Engineer: A binder for this target, a DUF4312 family protein from Selenomonadaceae, faces a mixed surface, with oily side chains among charged ones across helices and strands. How can it cover the former without stranding the latter away from water?

The target sequence is: MFIVHEEVLQIEGTGETEKESFQDIFSRIKPELEKKYPGILLQIEPKKMDIKDAVISVHTERFLGMLFPRKRKLYKITAEITVKLSVFLTDTIKYRHEEEKLSVVQHILEMR

The starting minibinder, 78 residues long, is: QEQEEELLKLAMLAFIEYMIEYYKKYIKKLERLIEFFAKYPNGSPDNRRALREAKEERSRAQREYDRFVREQRELERR

Structure prediction before any mutation:
């Protein structure tokens, strides 16, 4: 049985470039949903991203004390990600004799 | 305003790249599921349904992958 619904996440990502900030955002999608839905096997399909805020911070980093100051940039981007959540429950798999089959399906869905 | 448009283009490209990799991995997972259900010896109605659903989902995922690849090429031309 598939249980399917859409959810909107607000995620903040950071990086020294805009691209790194977006990559940071995407890397946070799965952990954020796993906190909210612990122990549930999820297939997470991102559908849409909307940028809500983008900030650049510039600060001076000191190298070798005060001898070689350098400016460093930090991008902070906040986005809303719309995701479609699917739970791959195989309730067509009967209780006891299908435990091994369910374990294989779960392993396949958890592959990197 | 010009900076905002550039940020949006970068965001779109970054998202498209992420989605291409997402569907590439998802298609692999679905192919593994299809193999698993196809090898089940009993041919039970539950297994046949699971196999059909996995094949249908793989076809949908392939269409989405192809769409994002097309969108990437179009956006990179701009």
């Amino acid at each position: 049985m598939f249980i399917v619904h859409e959810e909107v996440l607000q995620i903040e990502g950071t990086g020294e470039t805009e691209k790194e900030s977006f990559q940071d955002i995407f890397s946070r999608i799965k952990p954020e949903l796993e906190k909210k839905y612990p122990g549930i096997l999820l297939q997470i399909e991102p559908k849409k991203m909307d940028i809500k805020d983008a900030v650049i911070s510039v600060h001076t980093e000191r190298f070798l004390g005060m001898l070689f100051p350098r400016k460093r940039k930090l991008y902070k981007i906040t986005a809303e990600i719309t995701v479609k959540l699917s739970v791959f429950l195989t309730d067509t798999i009967k209780y006891r004799h299908e435990e091994e089959k369910l374990s294989v399906v779960q392993h396949i869905l958890e592959m990197r | 305003q010009e900076q905002e448009e550039e940020l949006l283009k970068l965001a779109m490209l970054a998202f498209i790249e992420y989605m291409i990799e997402y569907y590439k991995k998802y298609i692999k997972k679905l192919e593994r599921l299809i193999e698993f259900f196809a090898k089940y010896p009993n041919g039970s109605p539950d297994n046949r349904r699971a196999l059909r659903e996995a094949k249908e989902e793989r076809s949908r995922a392939q269409r989405e992958y192809d769409r994002f690849v097309r969108e990437q090429r179009e956006l990179e031309r701009r």

Analyst: All structures and binding effects discussed here are computed, not measured. At the start, the binder's first helix runs from target Phe22 and Phe26, across a strand around target Pro46, to a helix bearing target Val105 and Ile108. Its second helix brings charged residues near target Glu45.

Engineer: Would Glu57→Met, in the binder's second helix, tighten or loosen the grip on the target?

Analyst: Loosen it greatly, by prediction. Binder Glu57 sits near the like charge of target Glu45, so removing it looks helpful, yet the mutant has no reliable bound arrangement. The contacts don't explain this loss.

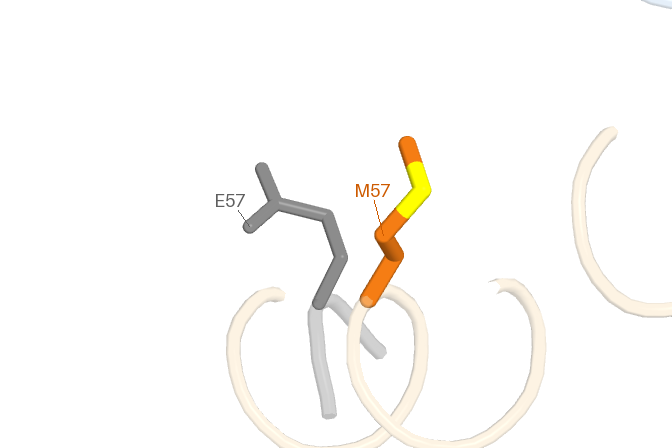
Glu57→Met is shown with the old side chain gray and the new one orange; target residues, blue in these close-ups, are too distant to appear here. The close-ups each come from a single predicted structure, whose polar contacts are dashed; the text counts only contacts that most of the models share.

Engineer: Assuming the Glu64→Ser mutant were built, would it beat the starting design?

Analyst: Probably not; it is predicted to fall far short. Binder Glu64, in the second helix, has no consistent target partner, yet with serine the binder's placement becomes uncertain. Serine's lower preference for helices might be responsible.

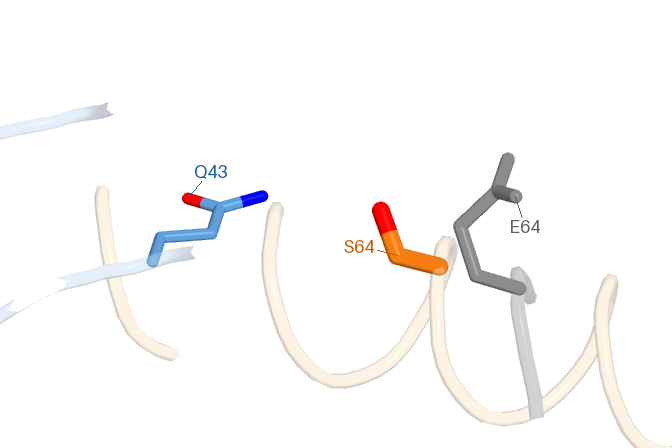
Glu64→Ser is shown beside target Gln43.

Engineer: With Glu53→Arg, does the binder become less sticky toward the target?

Analyst: No, it is predicted to become stickier. Glutamate at this second-helix position only grazes target Phe2, whereas arginine rests against it. Arginine's long chain and flat charged end plausibly suit an aromatic neighbour. This mutant becomes the best design so far.

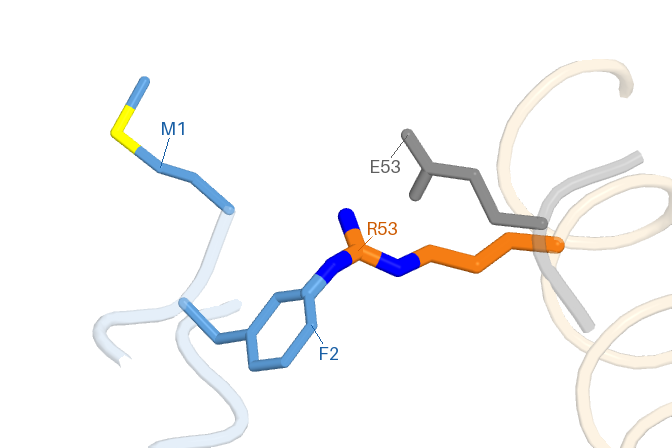
Glu53→Arg is shown with target Met1 and Phe2.

Engineer: In which direction does Phe15→Ile/Phe36→Leu push binding?

Analyst: Steeply downward, in the prediction. Both sit in the first helix: binder Phe15 lies against target Phe26 and the strand from Pro46 to Met49, while binder Phe36 covers target Lys101, Val104 and Val105. The mutant finds no convincing fit. Smaller oily side chains may not replace those broad rings, though neither mutation can be blamed alone.

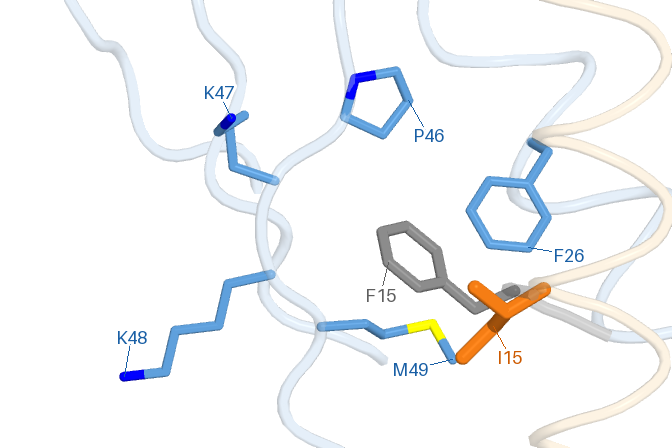
Phe15→Ile is shown with target Phe26, Pro46, Lys47, Lys48 and Met49.

Engineer: Would Leu7→Phe tighten or loosen the grip?

Analyst: Tighten it, as modelled. Near the beginning of the first helix, binder Leu7 touches target Glu18 and Phe22. Phenylalanine keeps those contacts and also reaches target Ile51, Ala54 and Ile77, apparently filling a hydrophobic hollow that leucine leaves partly empty. Phe7 is carried forward with Arg53.

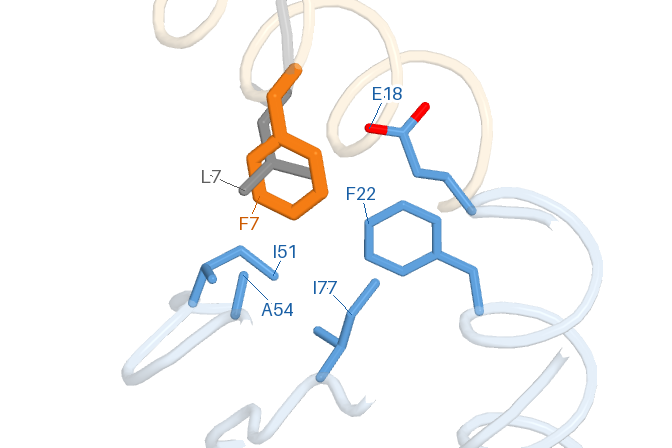
Leu7→Phe is shown with target Glu18, Phe22, Ile51, Ala54 and Ile77.

Engineer: If Phe15→Ser/Phe36→Met were built, would it beat the best design so far?

Analyst: Probably not; expected binding is far weaker, with no dependable placement. Serine offers little to replace the ring lying between target Phe26 and the strand, and flexible methionine may cover target Val104 and Val105 less well. Again, the two effects can't be separated.

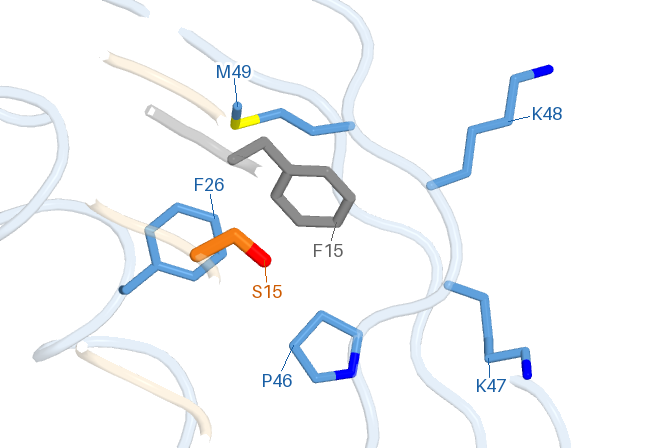
Phe15→Ser is shown with target Phe26 and Pro46 through Met49.

Engineer: Does Lys29→Arg make the binder less sticky?

Analyst: Yes, less sticky, by prediction. Binder Lys29, in the first helix, hydrogen-bonds to the backbone of target Leu109 and Met111. Arginine leans on target Leu109 without those bonds, and binder Arg32 loses contact with target Ile108. The charge is unchanged, which suggests that hydrogen-bond geometry matters here.

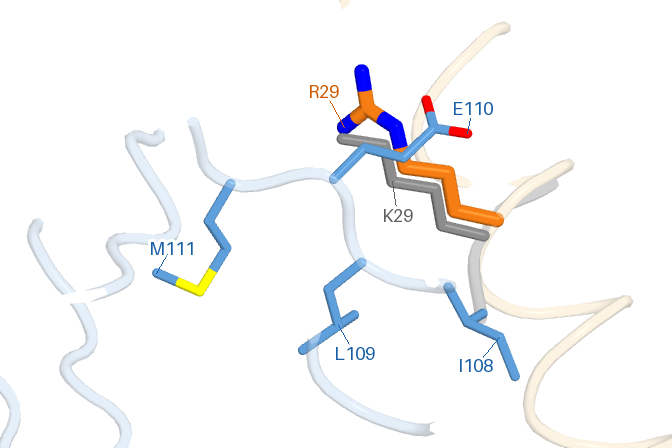
Lys29→Arg is shown with target Ile108, Leu109, Glu110 and Met111.

Engineer: Which way does Tyr18→Arg/Arg60→Tyr push binding?

Analyst: Far downward, as computed. In the first helix, binder Tyr18 covers target Phe26, Ile29 and Pro46; in the second, binder Arg60 forms a salt bridge with target Glu45. The mutant cannot be placed with confidence. Putting charge on an oily patch could hurt, as could removing the bridge.

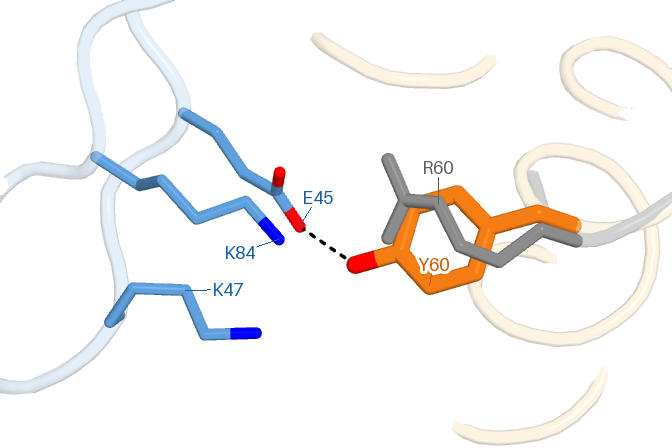
Arg60→Tyr is shown with target Glu45, Lys47 and Lys84.

Engineer: Would Ala61→Asn tighten or loosen the grip?

Analyst: Loosen it, the prediction says. Alanine at this second-helix position has no lasting target contact, and asparagine gains a hydrogen bond to target Gln43. Binder Leu33 also reaches target Leu109. However, like charges draw together: binder Lys25 with target Arg112, and binder Glu64 with target Glu45. Those repulsions may outweigh the gains.

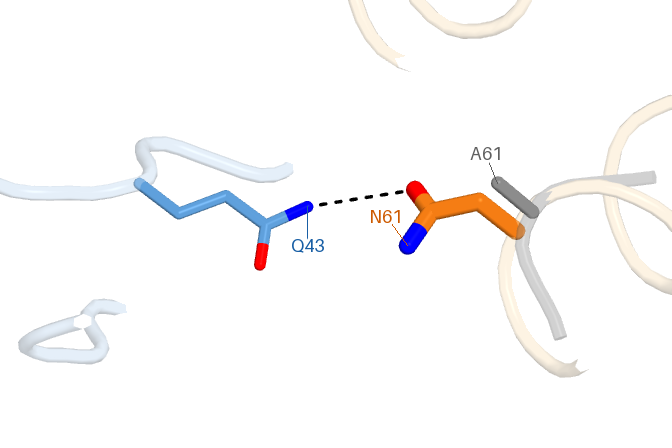
Ala61→Asn is shown beside target Gln43.

Engineer: Assuming Tyr26→Gly were built, would it outdo the best design so far?

Analyst: Probably not; it is expected to fall well behind. Binder Tyr26 rests on target Gln43. Glycine gives up that contact, and binder Tyr22 loses its hydrogen bond to the same residue, although binder Glu17 gains a salt bridge with target Lys19. Glycine's flexibility may also destabilize the middle of the first helix.

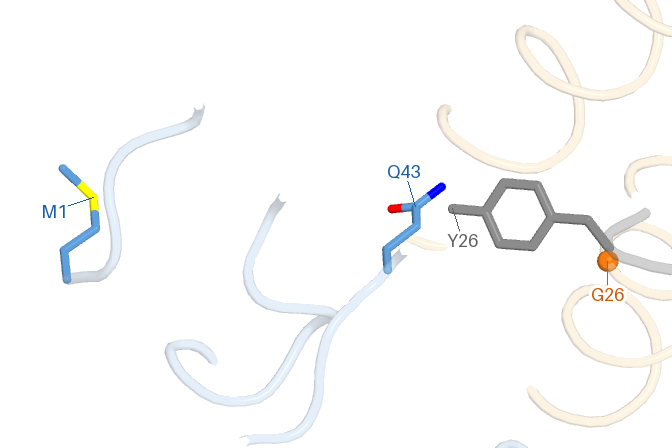
Tyr26→Gly is shown with target Met1 and Gln43.

Engineer: With Ala11→Leu/Phe15→Glu, does the binder become less sticky?

Analyst: Yes, much less in the prediction, which yields no trustworthy bound arrangement. Binder Ala11, in the first helix, fits against target Phe22 and Ile51, where leucine might be crowded. Glutamate replaces the ring beside target Phe26 and Met49 with a charge that is costly to bury. Either could account for the loss.

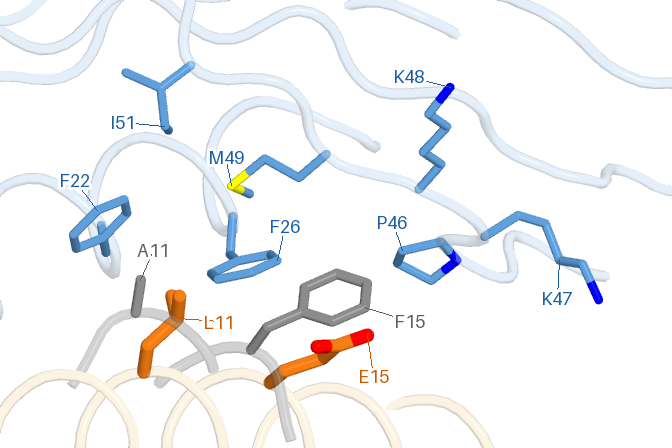
Ala11→Leu/Phe15→Glu is shown with target Phe22, Phe26, Pro46 through Met49, and Ile51.

Engineer: In which direction does Phe7→Val move binding?

Analyst: Sharply downward, as modelled. Phenylalanine reaches into the hollow lined by target Phe22, Ile51, Ala54 and Ile77, but valine merely brushes target Glu18. Binder Leu10 also loses its contact with that glutamate. Valine seems too short for this position.

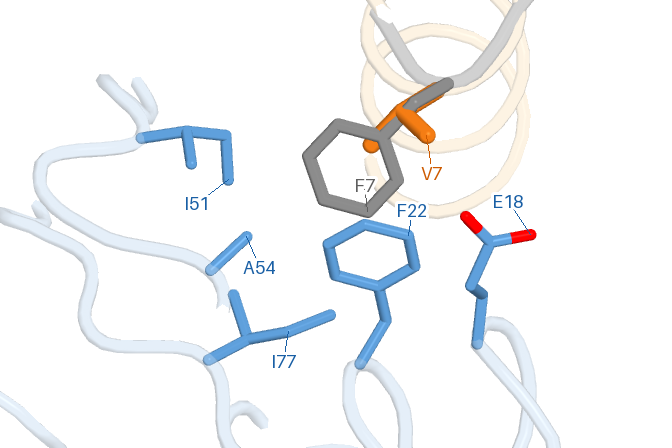
Phe7→Val is shown with target Glu18, Phe22, Ile51, Ala54 and Ile77.

Engineer: And would Phe7→Met tighten or loosen the grip?

Analyst: Loosen it greatly, by prediction. Methionine retains contact with target Glu18, Phe22 and Ile77 but misses Ile51 and Ala54. Taken with leucine and valine, this suggests that oiliness alone is insufficient, and that the hollow favors a broad, rigid ring.

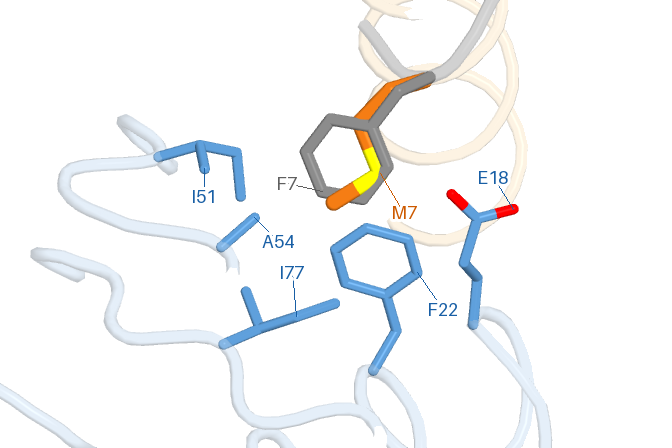
Phe7→Met is shown with target Glu18, Phe22, Ile51, Ala54 and Ile77.

Engineer: If Ala14→Leu/Met19→Gln were built, would it beat the best design so far?

Analyst: Most likely, yes; predicted binding improves. Both are in the first helix. Binder Ala14 touches only target Phe22, while leucine adds target Lys19 and Phe26. Binder Gln19 keeps methionine's contact with target Pro46 and adds hydrogen bonds to the backbone of target Pro46 and Lys47.

Elsewhere, binder Phe15 gains target Ile81, though binder Ala11 loses target Ile51, binder Tyr22 loses its bond to target Gln43, and binder Arg67 nears the like charge of target Lys47. Fuller packing and an amide that satisfies the strand's backbone could both help, so the credit belongs to the pair. Both are carried forward.

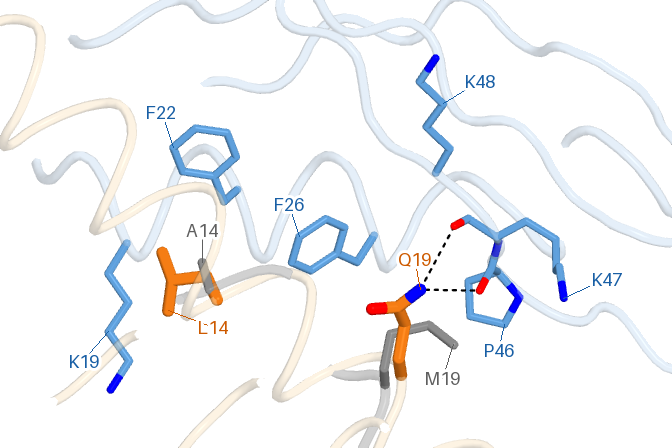
Ala14→Leu/Met19→Gln is shown with target Lys19, Phe22, Phe26, Pro46, Lys47 and Lys48.

Engineer: Does Leu33→Glu leave the binder less sticky?

Analyst: Yes, far less, as computed. Binder Leu33, late in the first helix, nestles against target Val105, Ile108 and Leu109. Glutamate holds none of them, and the binder shifts position. Binder Phe15 loses target Ile81, binder Lys25 loses target Arg112, and binder Lys29 loses its bond to target Leu109's backbone. A charge facing this oily patch apparently disturbs even distant contacts.

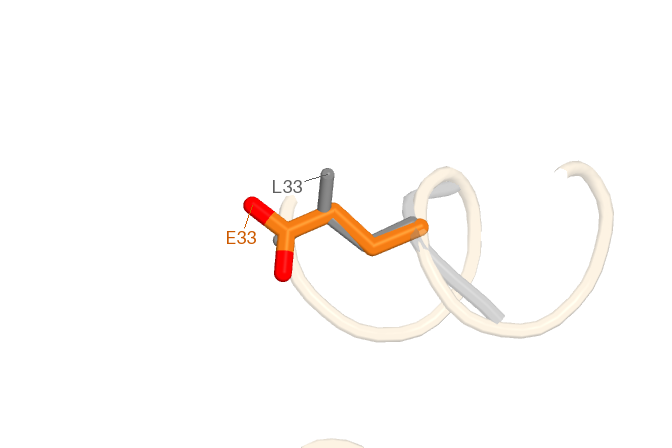
Leu33→Glu is shown with the old binder overlaid on the new pose and no target residue near enough to draw.

Engineer: In which direction does Tyr26→Asn push binding?

Analyst: Nowhere much; predicted binding stays put. Asparagine only skims target Gln43, where tyrosine rests against it, and binder Arg67 is no longer close to target Lys47. The ring thus seems dispensable, and glycine's large penalty may owe more to helix flexibility. The binder keeps Tyr26.

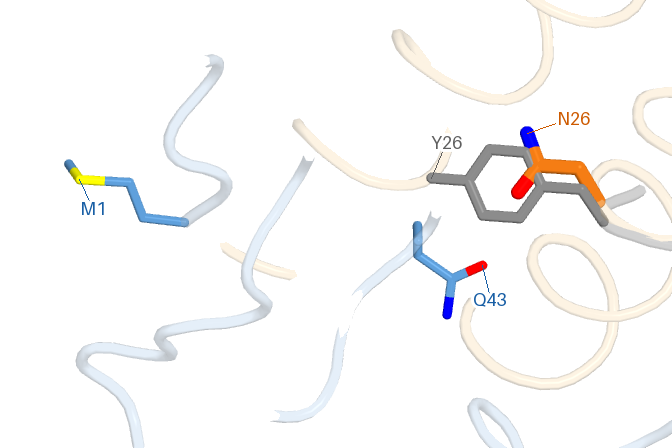
Tyr26→Asn is shown with target Met1 and Gln43.

Engineer: Would Glu57→Met/Ala61→Asn tighten or loosen the grip?

Analyst: Neither, likely; the predictions are about level. Neither position has a consistent target partner in the best design so far. Binder Met57 now meets target Phe88, and binder Asn61 hydrogen-bonds to target Gln43. Binder Tyr22 gains bonds to target Gln43 and Ile44's backbone, and binder Tyr23 to target Lys47, but binder Lys25 loses target Arg112 and binder Phe36 loses target Val105.

Those changes may cancel. Each mutation alone is unfavorable in an earlier design, so their effects seem to depend on each other or on the surrounding sequence. The pair is not kept.

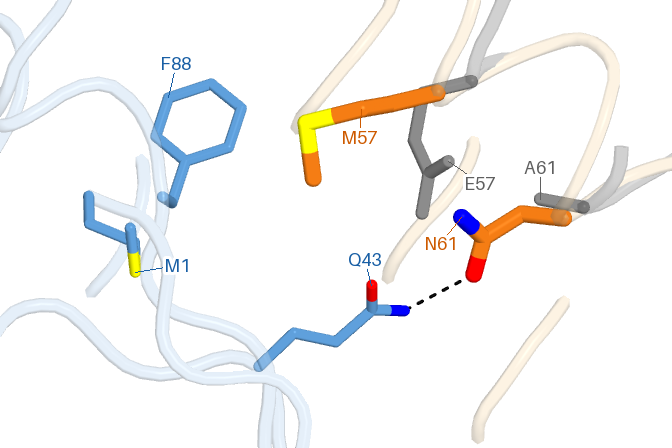
Glu57→Met/Ala61→Asn is shown with target Met1, Gln43 and Phe88.

Engineer: Assuming Lys29→Arg were built into the present design, would it bind better?

Analyst: Probably not; they are predicted to be about even. Lysine bonds to the backbone of target Leu109. Arginine instead bonds to target Gln43 and the backbone of target Met111, while still touching target Leu109 and Met111. This time it finds replacement hydrogen bonds, which may explain why the earlier penalty disappears. The binder keeps Lys29.

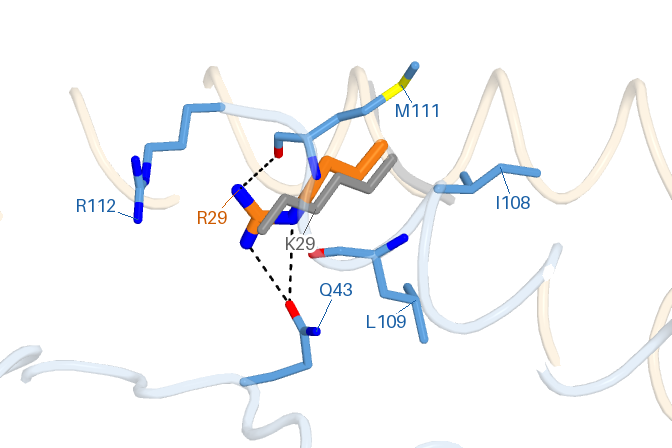
Lys29→Arg is shown with target Gln43, Ile108, Leu109, Met111 and Arg112.

Engineer: Which design comes out best overall?

Analyst: The one carrying Leu7→Phe/Ala14→Leu/Met19→Gln/Glu53→Arg. It is predicted to bind far better than the start, and its interface is modelled with confidence.

Its sequence is: QEQEEEFLKLAMLLFIEYQIEYYKKYIKKLERLIEFFAKYPNGSPDNRRALRRAKEERSRAQREYDRFVREQRELERR

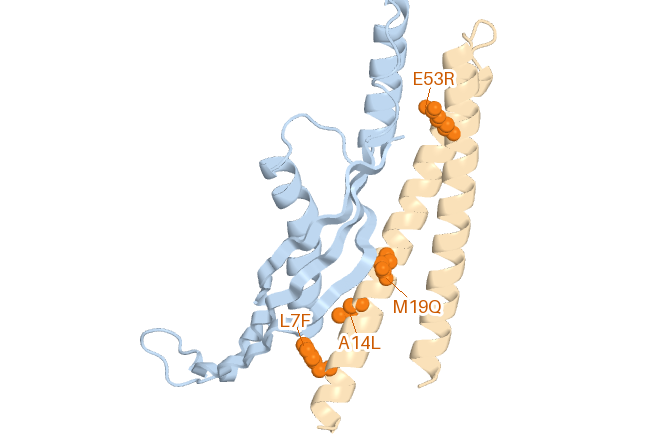
The whole final complex is shown with the target pale blue, the binder pale orange and the side chains that differ from the start as orange spheres.

Engineer: So what does this target want from a binder?

Analyst: The predictions favor a long helix with hydrophobic anchors toward both ends. At one end, binder position 7 does best with an aromatic ring reaching target Ile51, Ala54 and Ile77. Binder Leu14, Phe15 and Tyr18 continue the cover around target Phe26, although the evidence for each comes from paired mutations. At the other end, binder Leu33 supplies an oily side chain for target Val105, Ile108 and Leu109, with binder Phe36 alongside.

Between the anchors, the predictions favor well-placed polar groups: an amide at binder position 19 for the target strand's backbone, a hydrogen-bond donor at position 29 for the backbone near target Leu109, and binder Tyr23 and Arg60 facing target Glu45. Arginine is also favored at binder position 53, though its contact with target Phe2 is not evident in the final interface.

They disfavor smaller nonaromatic side chains at binder position 7, negative charge at 33, glycine at 26, and paired changes that remove the rings at 15 or 18. They also counsel care in the second helix, where adding a hydrogen bond, removing an apparent repulsion or replacing a seemingly idle residue can each weaken predicted binding.